Q: What chemical problem does this site pose for an antibody?

A: The target, a GNAT family N-acetyltransferase from an unclassified Paenibacillus, presents a helix and a neighboring strand where nonpolar side chains lie among charges of both signs. A binder has to cover the greasy parts without stranding polar groups away from water.

Q: Here is the target: MVLCDDRPFAVESFASADTSILIGAEVDNQLIGFMSVRGGSVRRNHHNAYIVIGILRQYQGKGIGAGLFREMDVWARNTEIVRLELTVMTHNEPAVALYIKNGFEIEGTKRKSLVIDSKWVDEYYMSKILKKEKRTEDQILI

And here is the starting antibody Fv: VH: EVQLQESGPSLVKPSQTLSLTCSVTGDSMTVNSWSWIRKFPGNKLEYMGYIFDDGDTNYHPSLKSRISITRDTSKNQYYLQLNSVTTEDTATYYCASFMLVVWGAGTTVTVSS VL: DIVLTQSPATLSVTPGDSVSLSCRASQSVFDLLHWYQQKSHESPRLLIKYASQLDSGIPSRFSGSGSGTDFTLSINSVETEDFGMYFCQQMKKSLYTFGGGTKLEIK

Predicted complex (target, then binder):
């Protein structure tokens, strides 16, 4: 477990957590960005993880997002995660560009998934498939 | 709100370098990513490449040996350089936002001796 | 790369005619296909997003359909302002690609 106040990069330690992590970015002991990676809770989806990322507006465009993805990639190599996924508003060009730069591809649209300021907003489904060394024993049965 | 405007020479000689500037207002070089597209006389469009908000680039493979996209964040401008041009590079050049939502007006560049 | 093939290359019509333009992708792009209009001396203008959604301010005589690899742009009762070039563009992979275009011209 992370120390109480020491957070740009927290690696959670779990008796039960093997595909979930929270990564924080800090400047001057202030949390300015984060990434939550949540793996599936059952056998059929344990290889899949959903990402939520947030960066304070004044710190956007400064490489924080790329740094969070780099730390996530390092961690994920040592997990059973094969697929990472997220959703993003279709008009959010900066976020979409960040995800594309970090290996995500658009898989489709999630129509009218949000209401913001009394207007419908669409999202993209995006995913990244991780290349893994061969693990043959468990994959054959599923 | 976001506006893009191309500028540069309208005539370039073969073997020279084509250099264009895109001036952006209403958005920041460090927030979004920005693209160059060209349209050939036969109306074929080519997505040439783009520059990320951190300055990294991605180029069309057919242009990788000749293209450079750069930026100046203090001027809120980004640039196209295309080396060793031939008459095949005669086109209307556009700057645009990364996802092609906003386009500049375009500038026609003729490559001729 | 994802290749988009548009047909026909040219469509000559009289105002009031209804037309359909085709775009075929070399691999599935799901619904991630946009249609642009480009009139003479103008930059491209987004008409249809995600195969079938009209962009804001686009007249209802335009419609889009299709998914996967086969897409259609339809113009019901062509108006004189509609003549120009029409391009499809895929959004599935970065380094986006465009179709070769269809020229809509007056007969």
């Amino acid at each position: 477990m992370v120390l109480c106040d020491d957070r740009p990069f927290a690696v959670e330690s779990f008796a039960s957590a093997d595909t979930s992590i929270l990564i924080g970015a800090e400047v001057d002991n202030q949390l300015i960005g984060f990434m939550s990676v949540r793996g599936g809770s059952v056998r059929r989806n344990h290889h899949n993880a959903y990402i939520v990322i947030g960066i304070l507006r004044q710190y956007q465009g400064k490489g924080i997002g790329a740094g969070l993805f780099r730390e996530m990639d390092v961690w994920a190599r040592n997990t059973e995660i094969v697929r990472l996924e997220l959703t993003v508003m279709t008009h959010n060009e900066p976020a979409v560009a960040l995800y594309i730069k970090n290996g995500f591809e658009i898989e489709g649209t999630k129509r009218k998934s949000l209401v913001i300021d009394s207007k419908w907003v669409d999202e993209y489904y995006m995913s990244k498939i991780l290349k893994k060394e061969k693990r043959t024993e468990d994959q054959i049965l599923i | 709100e976001v506006q893009l405007q191309e500028s540069g020479p309208s005539l370039v000689k073969p073997s020279q370098t084509l250099s264009l500037t895109c001036s952006v207002t209403g958005d920041s070089m460090t927030v979004n990513s920005w693209s160059w597209i060209r349209k050939f006389p036969g109306n074929k469009l080519e997505y040439m490449g783009y520059i990320f908000d951190d300055g990294d680039t991605n180029y069309h493979p057919s242009l990788k040996s000749r293209i450079s996209i750069t930026r100046d964040t203090s001027k809120n401008q980004y640039y196209l350089q295309l080396n060793s041009v031939t008459t095949e590079d005669t086109a209307t050049y556009y700057c645009a936002s990364f996802m092609l939502v906003v386009w500049g007006a375009g500038t026609t560049v003729t490559v001729s001796s | 790369d994802i290749v988009l093939t548009q047909s026909p290359a040219t469509l000559s019509v009289t105002p009031g005619d209804s037309v359909s333009l085709s775009c075929r992708a070399s691999q599935s792009v799901f619904d991630l296909l946009h249609w642009y209009q480009q009139k003479s001396h103008e930059s491209p203008r987004l008409l249809i997003k995600y195969a079938s959604q009209l962009d804001s301010g686009i007249p209802s005589r335009f419609s889009g359909s299709g998914s996967g690899t086969d897409f259609t742009l339809s113009i019901n009762s062509v108006e004189t302002e509609d003549f120009g070039m029409y391009f499809c563009q895929q959004m599935k992979k970065s380094l986006y690609t465009f179709g070769g275009g269809t020229k809509l011209e007056i007969k």

How do they meet?

A: All structures and binding effects here are computed predictions, with no laboratory measurement behind them. H: and L: mark the binder's heavy and light chains, target residues have no prefix, and numbering is sequential along each chain.

The heavy chain covers the helix from Glu93 to Lys101, hydrogen-bonding to the former and forming salt bridges with the latter. The light chain lies along the strand from Ile106 to Thr109 and reaches Tyr124. Each candidate is built on and compared with the reference, the best design so far.

Q: What does H:Thr30Tyr/L:Tyr96Asn do?

A: It scores below the starting design, which remains the reference. H:Thr30 in CDR-H1 only grazes Gln60 and Gly61, as L:Tyr96 in CDR-L3 does Ile100. The candidate cannot be placed reliably on the target, and such faint original contacts do not explain the loss.

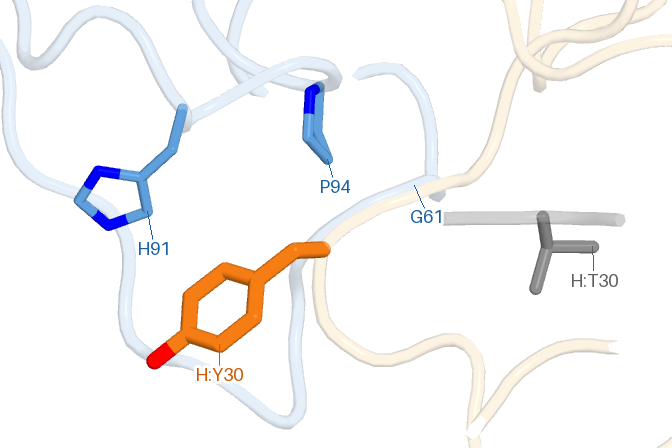
H:Thr30Tyr is overlaid on the earlier design's pose near Gly61, His91 and Pro94, with the old side chain gray, the new one orange and target residues blue. The close-ups each come from a single predicted structure, whose polar contacts are dashed; the text counts only contacts that most of the models share.

Q: How about L:Asp31Arg/L:Leu32Phe, in CDR-L1?

A: That scores far below the reference and is dropped. L:Asp31 hydrogen-bonds to Thr109, while L:Leu32 rests against Ile106, Gly108 and Tyr124. No dependable binding mode emerges after the swaps. Arginine may be repelled by nearby Arg111, or phenylalanine may crowd the strand.

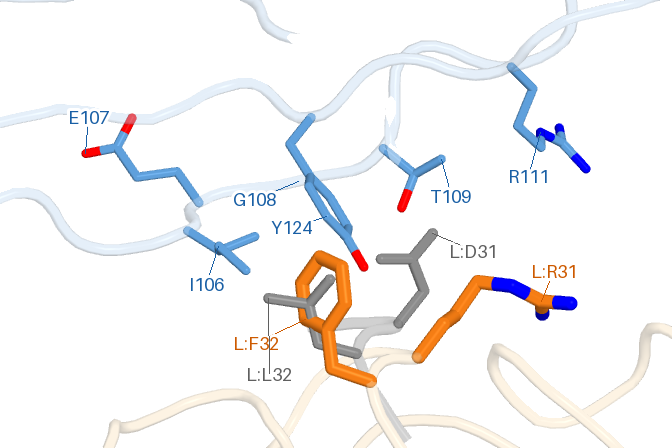
L:Asp31Arg/L:Leu32Phe is shown with Ile106, Gly108, Thr109, Arg111 and Tyr124.

Q: And H:Thr30Val/H:Phe52His?

A: This pair also scores far below the reference. H:Thr30 is peripheral, but H:Phe52 in CDR-H2 lies against Ala97 and Lys101. A smaller, more polar histidine may cover their hydrocarbon portions poorly, though the candidate's placement is too uncertain to tell.

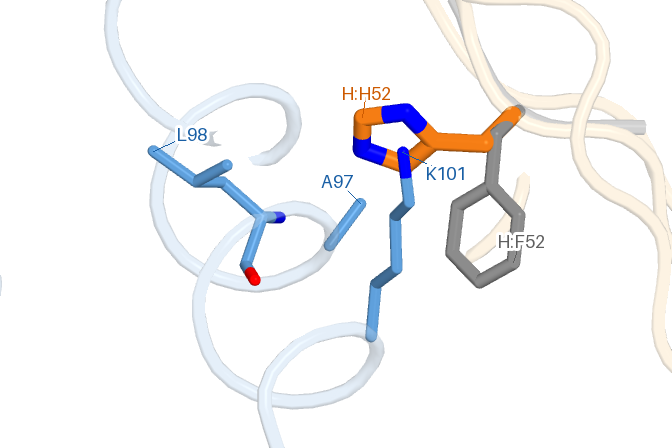
H:Phe52His appears beside Ala97, Leu98 and Lys101.

Q: What happens with L:Ser52Asp/L:Gln53Glu, in CDR-L2?

A: It scores above the reference and takes its place. Both original residues only brush Arg111. Now L:Asp52 and L:Asp31 form salt bridges with it, and L:Tyr50 gains a backbone hydrogen bond to it while losing its hydrogen bond to Tyr124. Pairing the arginine plausibly outweighs putting L:Glu53 near the like-charged Asp122.

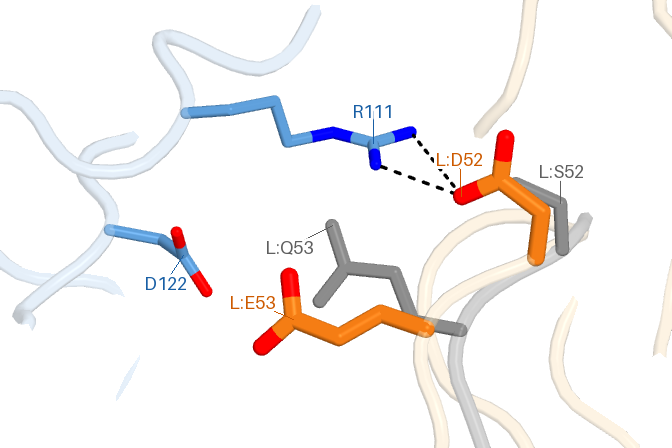
L:Ser52Asp/L:Gln53Glu is shown with Arg111 and Asp122.

Q: What about L:Tyr96Leu alone?

A: It scores about level with the reference, so tyrosine stays. Leucine gives up the faint touch on Ile100. Elsewhere, H:Val31 meets Pro94 and L:Tyr50 regains its bond to Tyr124, but H:Met99 and H:Asn32 lose some packing. These shifts may cancel.

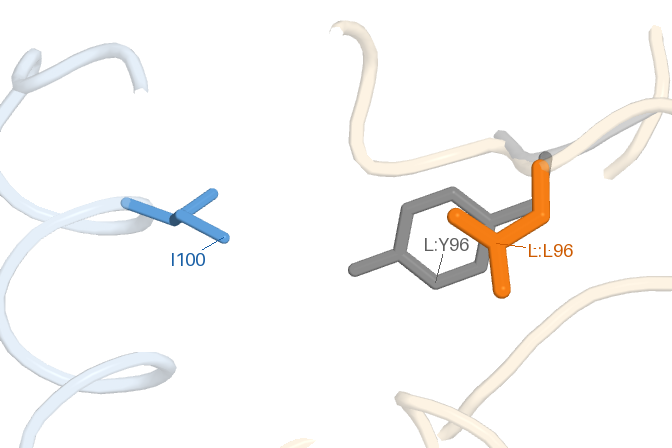
L:Tyr96Leu is drawn with Ile100.

Q: How does H:Asn32Arg/H:Phe98Leu fare?

A: It scores far below the reference and is set aside. H:Asn32 in CDR-H1 sits against Glu93 and Pro94, and H:Phe98 in CDR-H3 covers Ala97 and Ile100. Arginine might seem a natural partner for Glu93, but it could be too long here, and leucine may not replace the ring's broad surface. Without a trustworthy pose, both ideas are conjecture.

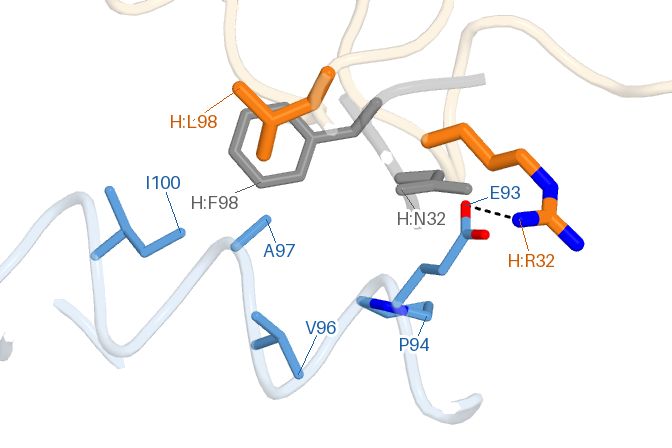
H:Asn32Arg/H:Phe98Leu appears with Glu93, Pro94, Ala97 and Ile100.

Q: What comes of H:Leu100Ala/L:Leu32Val?

A: The candidate scores above the reference, and both swaps carry forward. H:Leu100 in CDR-H3 hardly reaches Glu93, and alanine has no lasting contact. L:Val32 keeps Ile106 but releases Gly108 and Tyr124. Some heavy-chain packing goes, while L:Asp31 gains a hydrogen bond to the Thr109 backbone and L:Lys92 a salt bridge with Glu105. Less bulk may let the light chain settle against the strand, though neither swap can be credited alone.

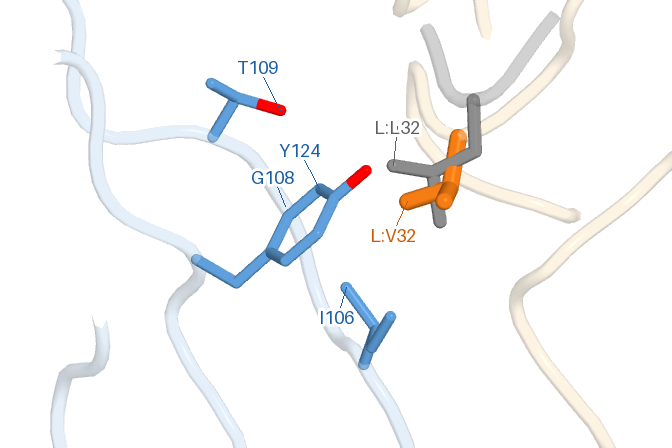
L:Leu32Val is shown with Ile106, Gly108, Thr109 and Tyr124.

Q: And H:Ser33Ala/L:Tyr50Ala?

A: This scores above the reference and replaces it. In CDR-H1, H:Ala33 skims Ala97 just as serine does. L:Tyr50 hydrogen-bonds to Thr90 and Asp122 and packs widely, including on Tyr124, whereas alanine keeps only the Thr109 packing and the backbone hydrogen bond to Arg111. In exchange, H:Asn32 hydrogen-bonds to Glu93, H:Val101 leans on that glutamate, and L:Glu53 lies against Arg111. Perhaps the ring, for all its contacts, hinders the fit elsewhere, but its effect is not isolated.

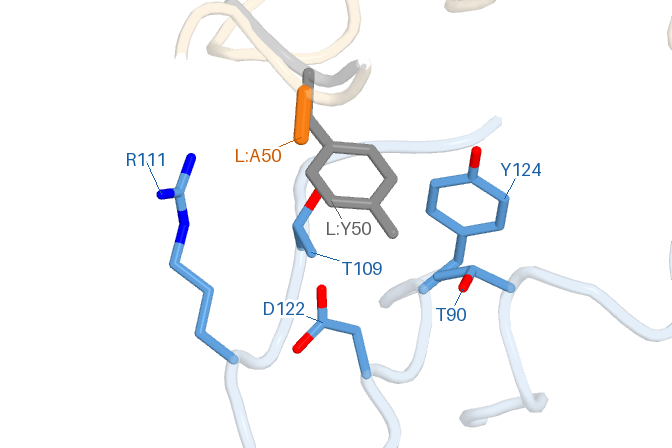
L:Tyr50Ala is drawn among Thr90, Thr109, Arg111, Asp122 and Tyr124.

Q: What does H:Asp56Tyr/L:Phe30Leu do?

A: It scores far below the reference, which stands. In CDR-H2, tyrosine still touches Lys101 but cannot supply aspartate's salt bridge. In CDR-L1, leucine meets Glu107 as phenylalanine does. The hydrogen bonds from H:Asn32 to Glu93 and from L:Asp31 to the Thr109 backbone also disappear. The lost charge pair is a likely contributor.

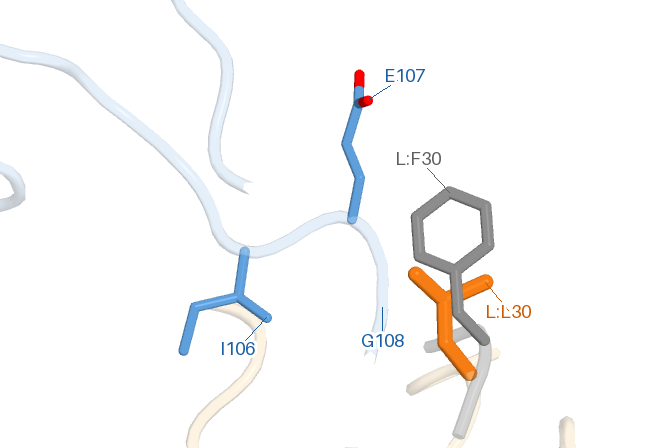
L:Phe30Leu appears beside Ile106, Glu107 and Gly108.

Q: How about L:Asp31Glu/L:Asp52Asn?

A: Conservative as they look, these swaps score far below the reference. L:Asp31 fits against Gly108 and Thr109, hydrogen-bonds to the threonine's side chain and backbone, and pairs with Arg111. Glutamate, one carbon longer, scarcely engages any of them. L:Asn52 offers Arg111 a hydrogen bond in place of a salt bridge, and L:Glu53 loses its own salt bridge there. This network appears to depend on both reach and charge.

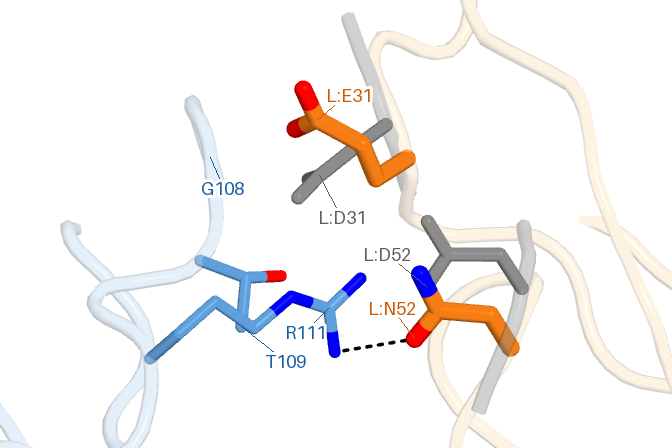
L:Asp31Glu/L:Asp52Asn is shown with Gly108, Thr109 and Arg111.

Q: What happens with H:Ala33Val/H:Phe98Ile?

A: The pair scores far below the reference and is not kept. Valine now presses on Ala97. Isoleucine touches Glu93 and Ala97 but lacks H:Phe98's contacts with Val96 and Ile100 and its backbone hydrogen bond to Glu93. As with leucine earlier, an aliphatic side chain may cover this helix less well than a ring, although a second swap clouds each case.

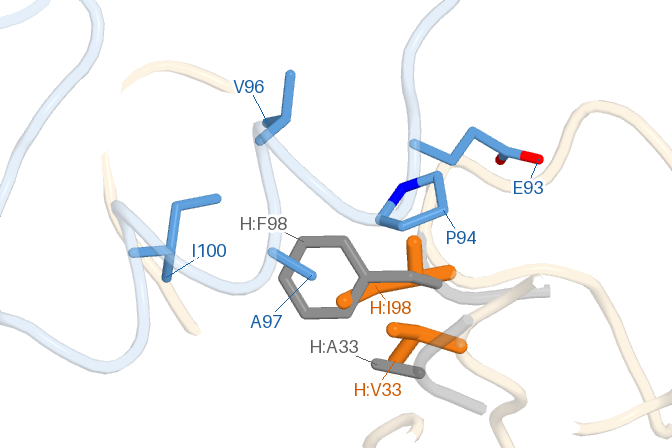
H:Ala33Val/H:Phe98Ile is drawn with Glu93, Val96, Ala97 and Ile100.

Q: And H:Val101Asn/L:Val32Trp?

A: That scores far below the reference, so both valines stay. H:Val101 in CDR-H3 rests on Glu93 and L:Val32 on Ile106, while the candidate has no reliable pose. Since phenylalanine at this light-chain position also accompanies a large drop, room beside the strand may be limited.

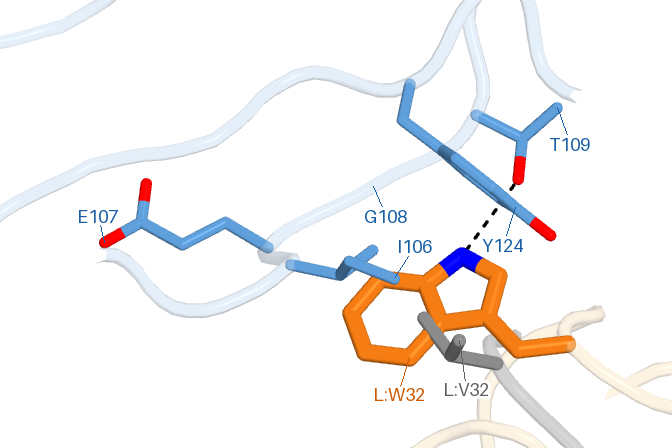
L:Val32Trp appears with Ile106, Gly108, Thr109 and Tyr124.

Q: What about L:Tyr96Phe alone?

A: It scores above the reference and is adopted. Tyrosine only skirts Val96 and Ile100, whereas phenylalanine packs against Ile100. Removing the hydroxyl probably lets the ring settle on this nonpolar patch. Leucine brings no gain in its earlier background, which suggests that shape matters as well as greasiness.

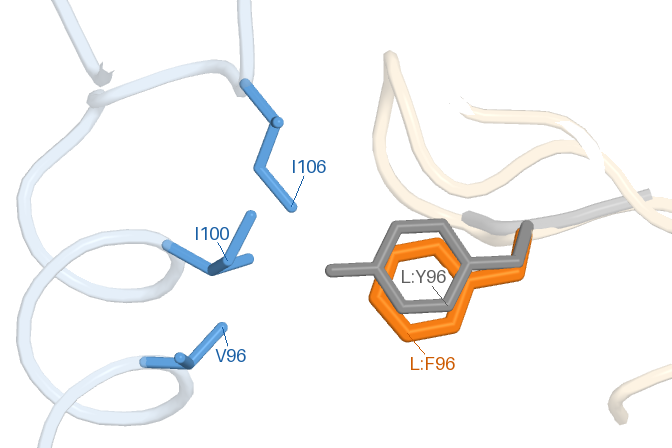
L:Tyr96Phe is shown with Val96, Ile100 and Ile106.

Q: How does H:Asp53Ser/L:Asp31Glu fare?

A: This candidate scores below the reference and is dropped. Serine loses H:Asp53's contact with Gly61 from CDR-H2. L:Glu31 keeps only Gly108, giving up the bonds to Thr109 and Arg111, and L:Met91 and L:Lys92 lose contacts with Ile106. Glutamate again seems too long, though it never appears as a lone swap.

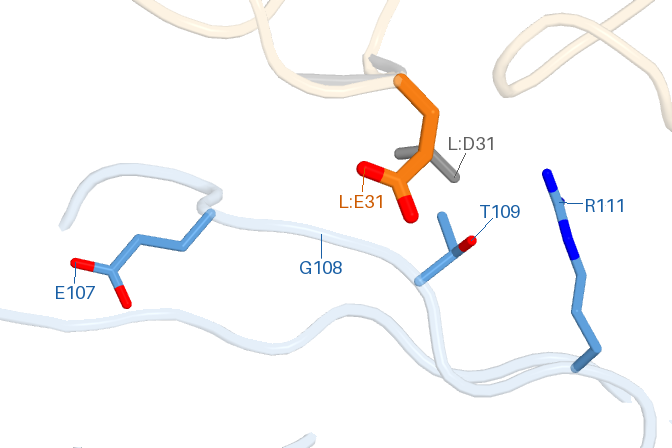
L:Asp31Glu is drawn beside Gly108, Thr109 and Arg111.

Q: What does L:Lys92Arg do, in CDR-L3?

A: It scores about even with the reference, and lysine is retained. Either residue forms a salt bridge with Glu105 and a backbone-to-backbone hydrogen bond with Ile106, so either positive side chain seems to serve. Added packing of L:Lys93 against Glu105 brings no clear benefit.

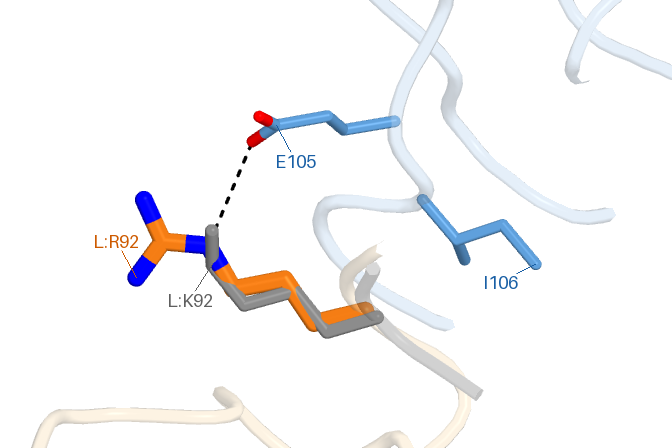
L:Lys92Arg appears with Glu105 and Ile106.

Q: Which design is best overall?

A: The one carrying H:Ser33Ala/H:Leu100Ala/L:Leu32Val/L:Tyr50Ala/L:Ser52Asp/L:Gln53Glu/L:Tyr96Phe. It scores far above the start, and its interface is predicted with confidence.

Its sequence is: VH: EVQLQESGPSLVKPSQTLSLTCSVTGDSMTVNAWSWIRKFPGNKLEYMGYIFDDGDTNYHPSLKSRISITRDTSKNQYYLQLNSVTTEDTATYYCASFMAVVWGAGTTVTVSS VL: DIVLTQSPATLSVTPGDSVSLSCRASQSVFDVLHWYQQKSHESPRLLIKAADELDSGIPSRFSGSGSGTDFTLSINSVETEDFGMYFCQQMKKSLFTFGGGTKLEIK

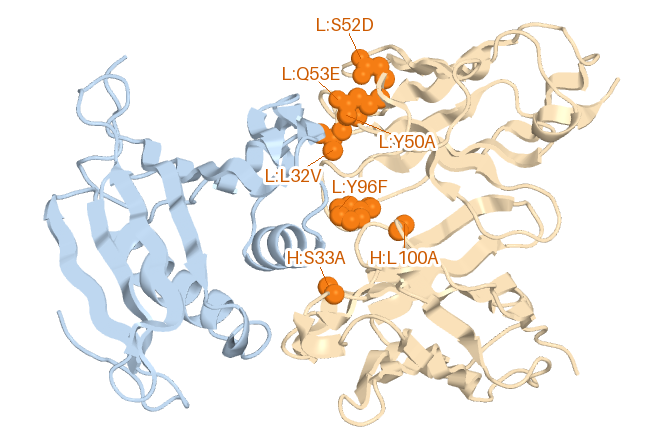
The whole final complex shows the target in pale blue and the binder in pale orange, with side chains that differ from the start as orange spheres.

Q: So what does this target want from a binder?

A: On the helix, the predictions favor nonpolar rings, with H:Phe52, H:Phe98 and L:Phe96 together covering Val96, Ala97 and Ile100. Polar partners flank them: H:Asn32, H:Ser97 and the CDR-H3 backbone for Glu93, and H:Asp54 and H:Asp56 for Lys101.

Along the strand and the following loop, they favor the short acid L:Asp31 at Thr109 and Arg111, further negative charge from L:Asp52 and L:Glu53, and lysine or arginine opposite Glu105. Compact residues such as L:Val32, L:Ala50 and H:Ala100 seem to leave room for those pairings.

They disfavor large rings in place of L:Val32, lengthening or reversing the charge of L:Asp31, removing the acids paired with Lys101 or Arg111, and replacing the two heavy-chain phenylalanines. Those warnings come from paired swaps, so each position's share remains an inference.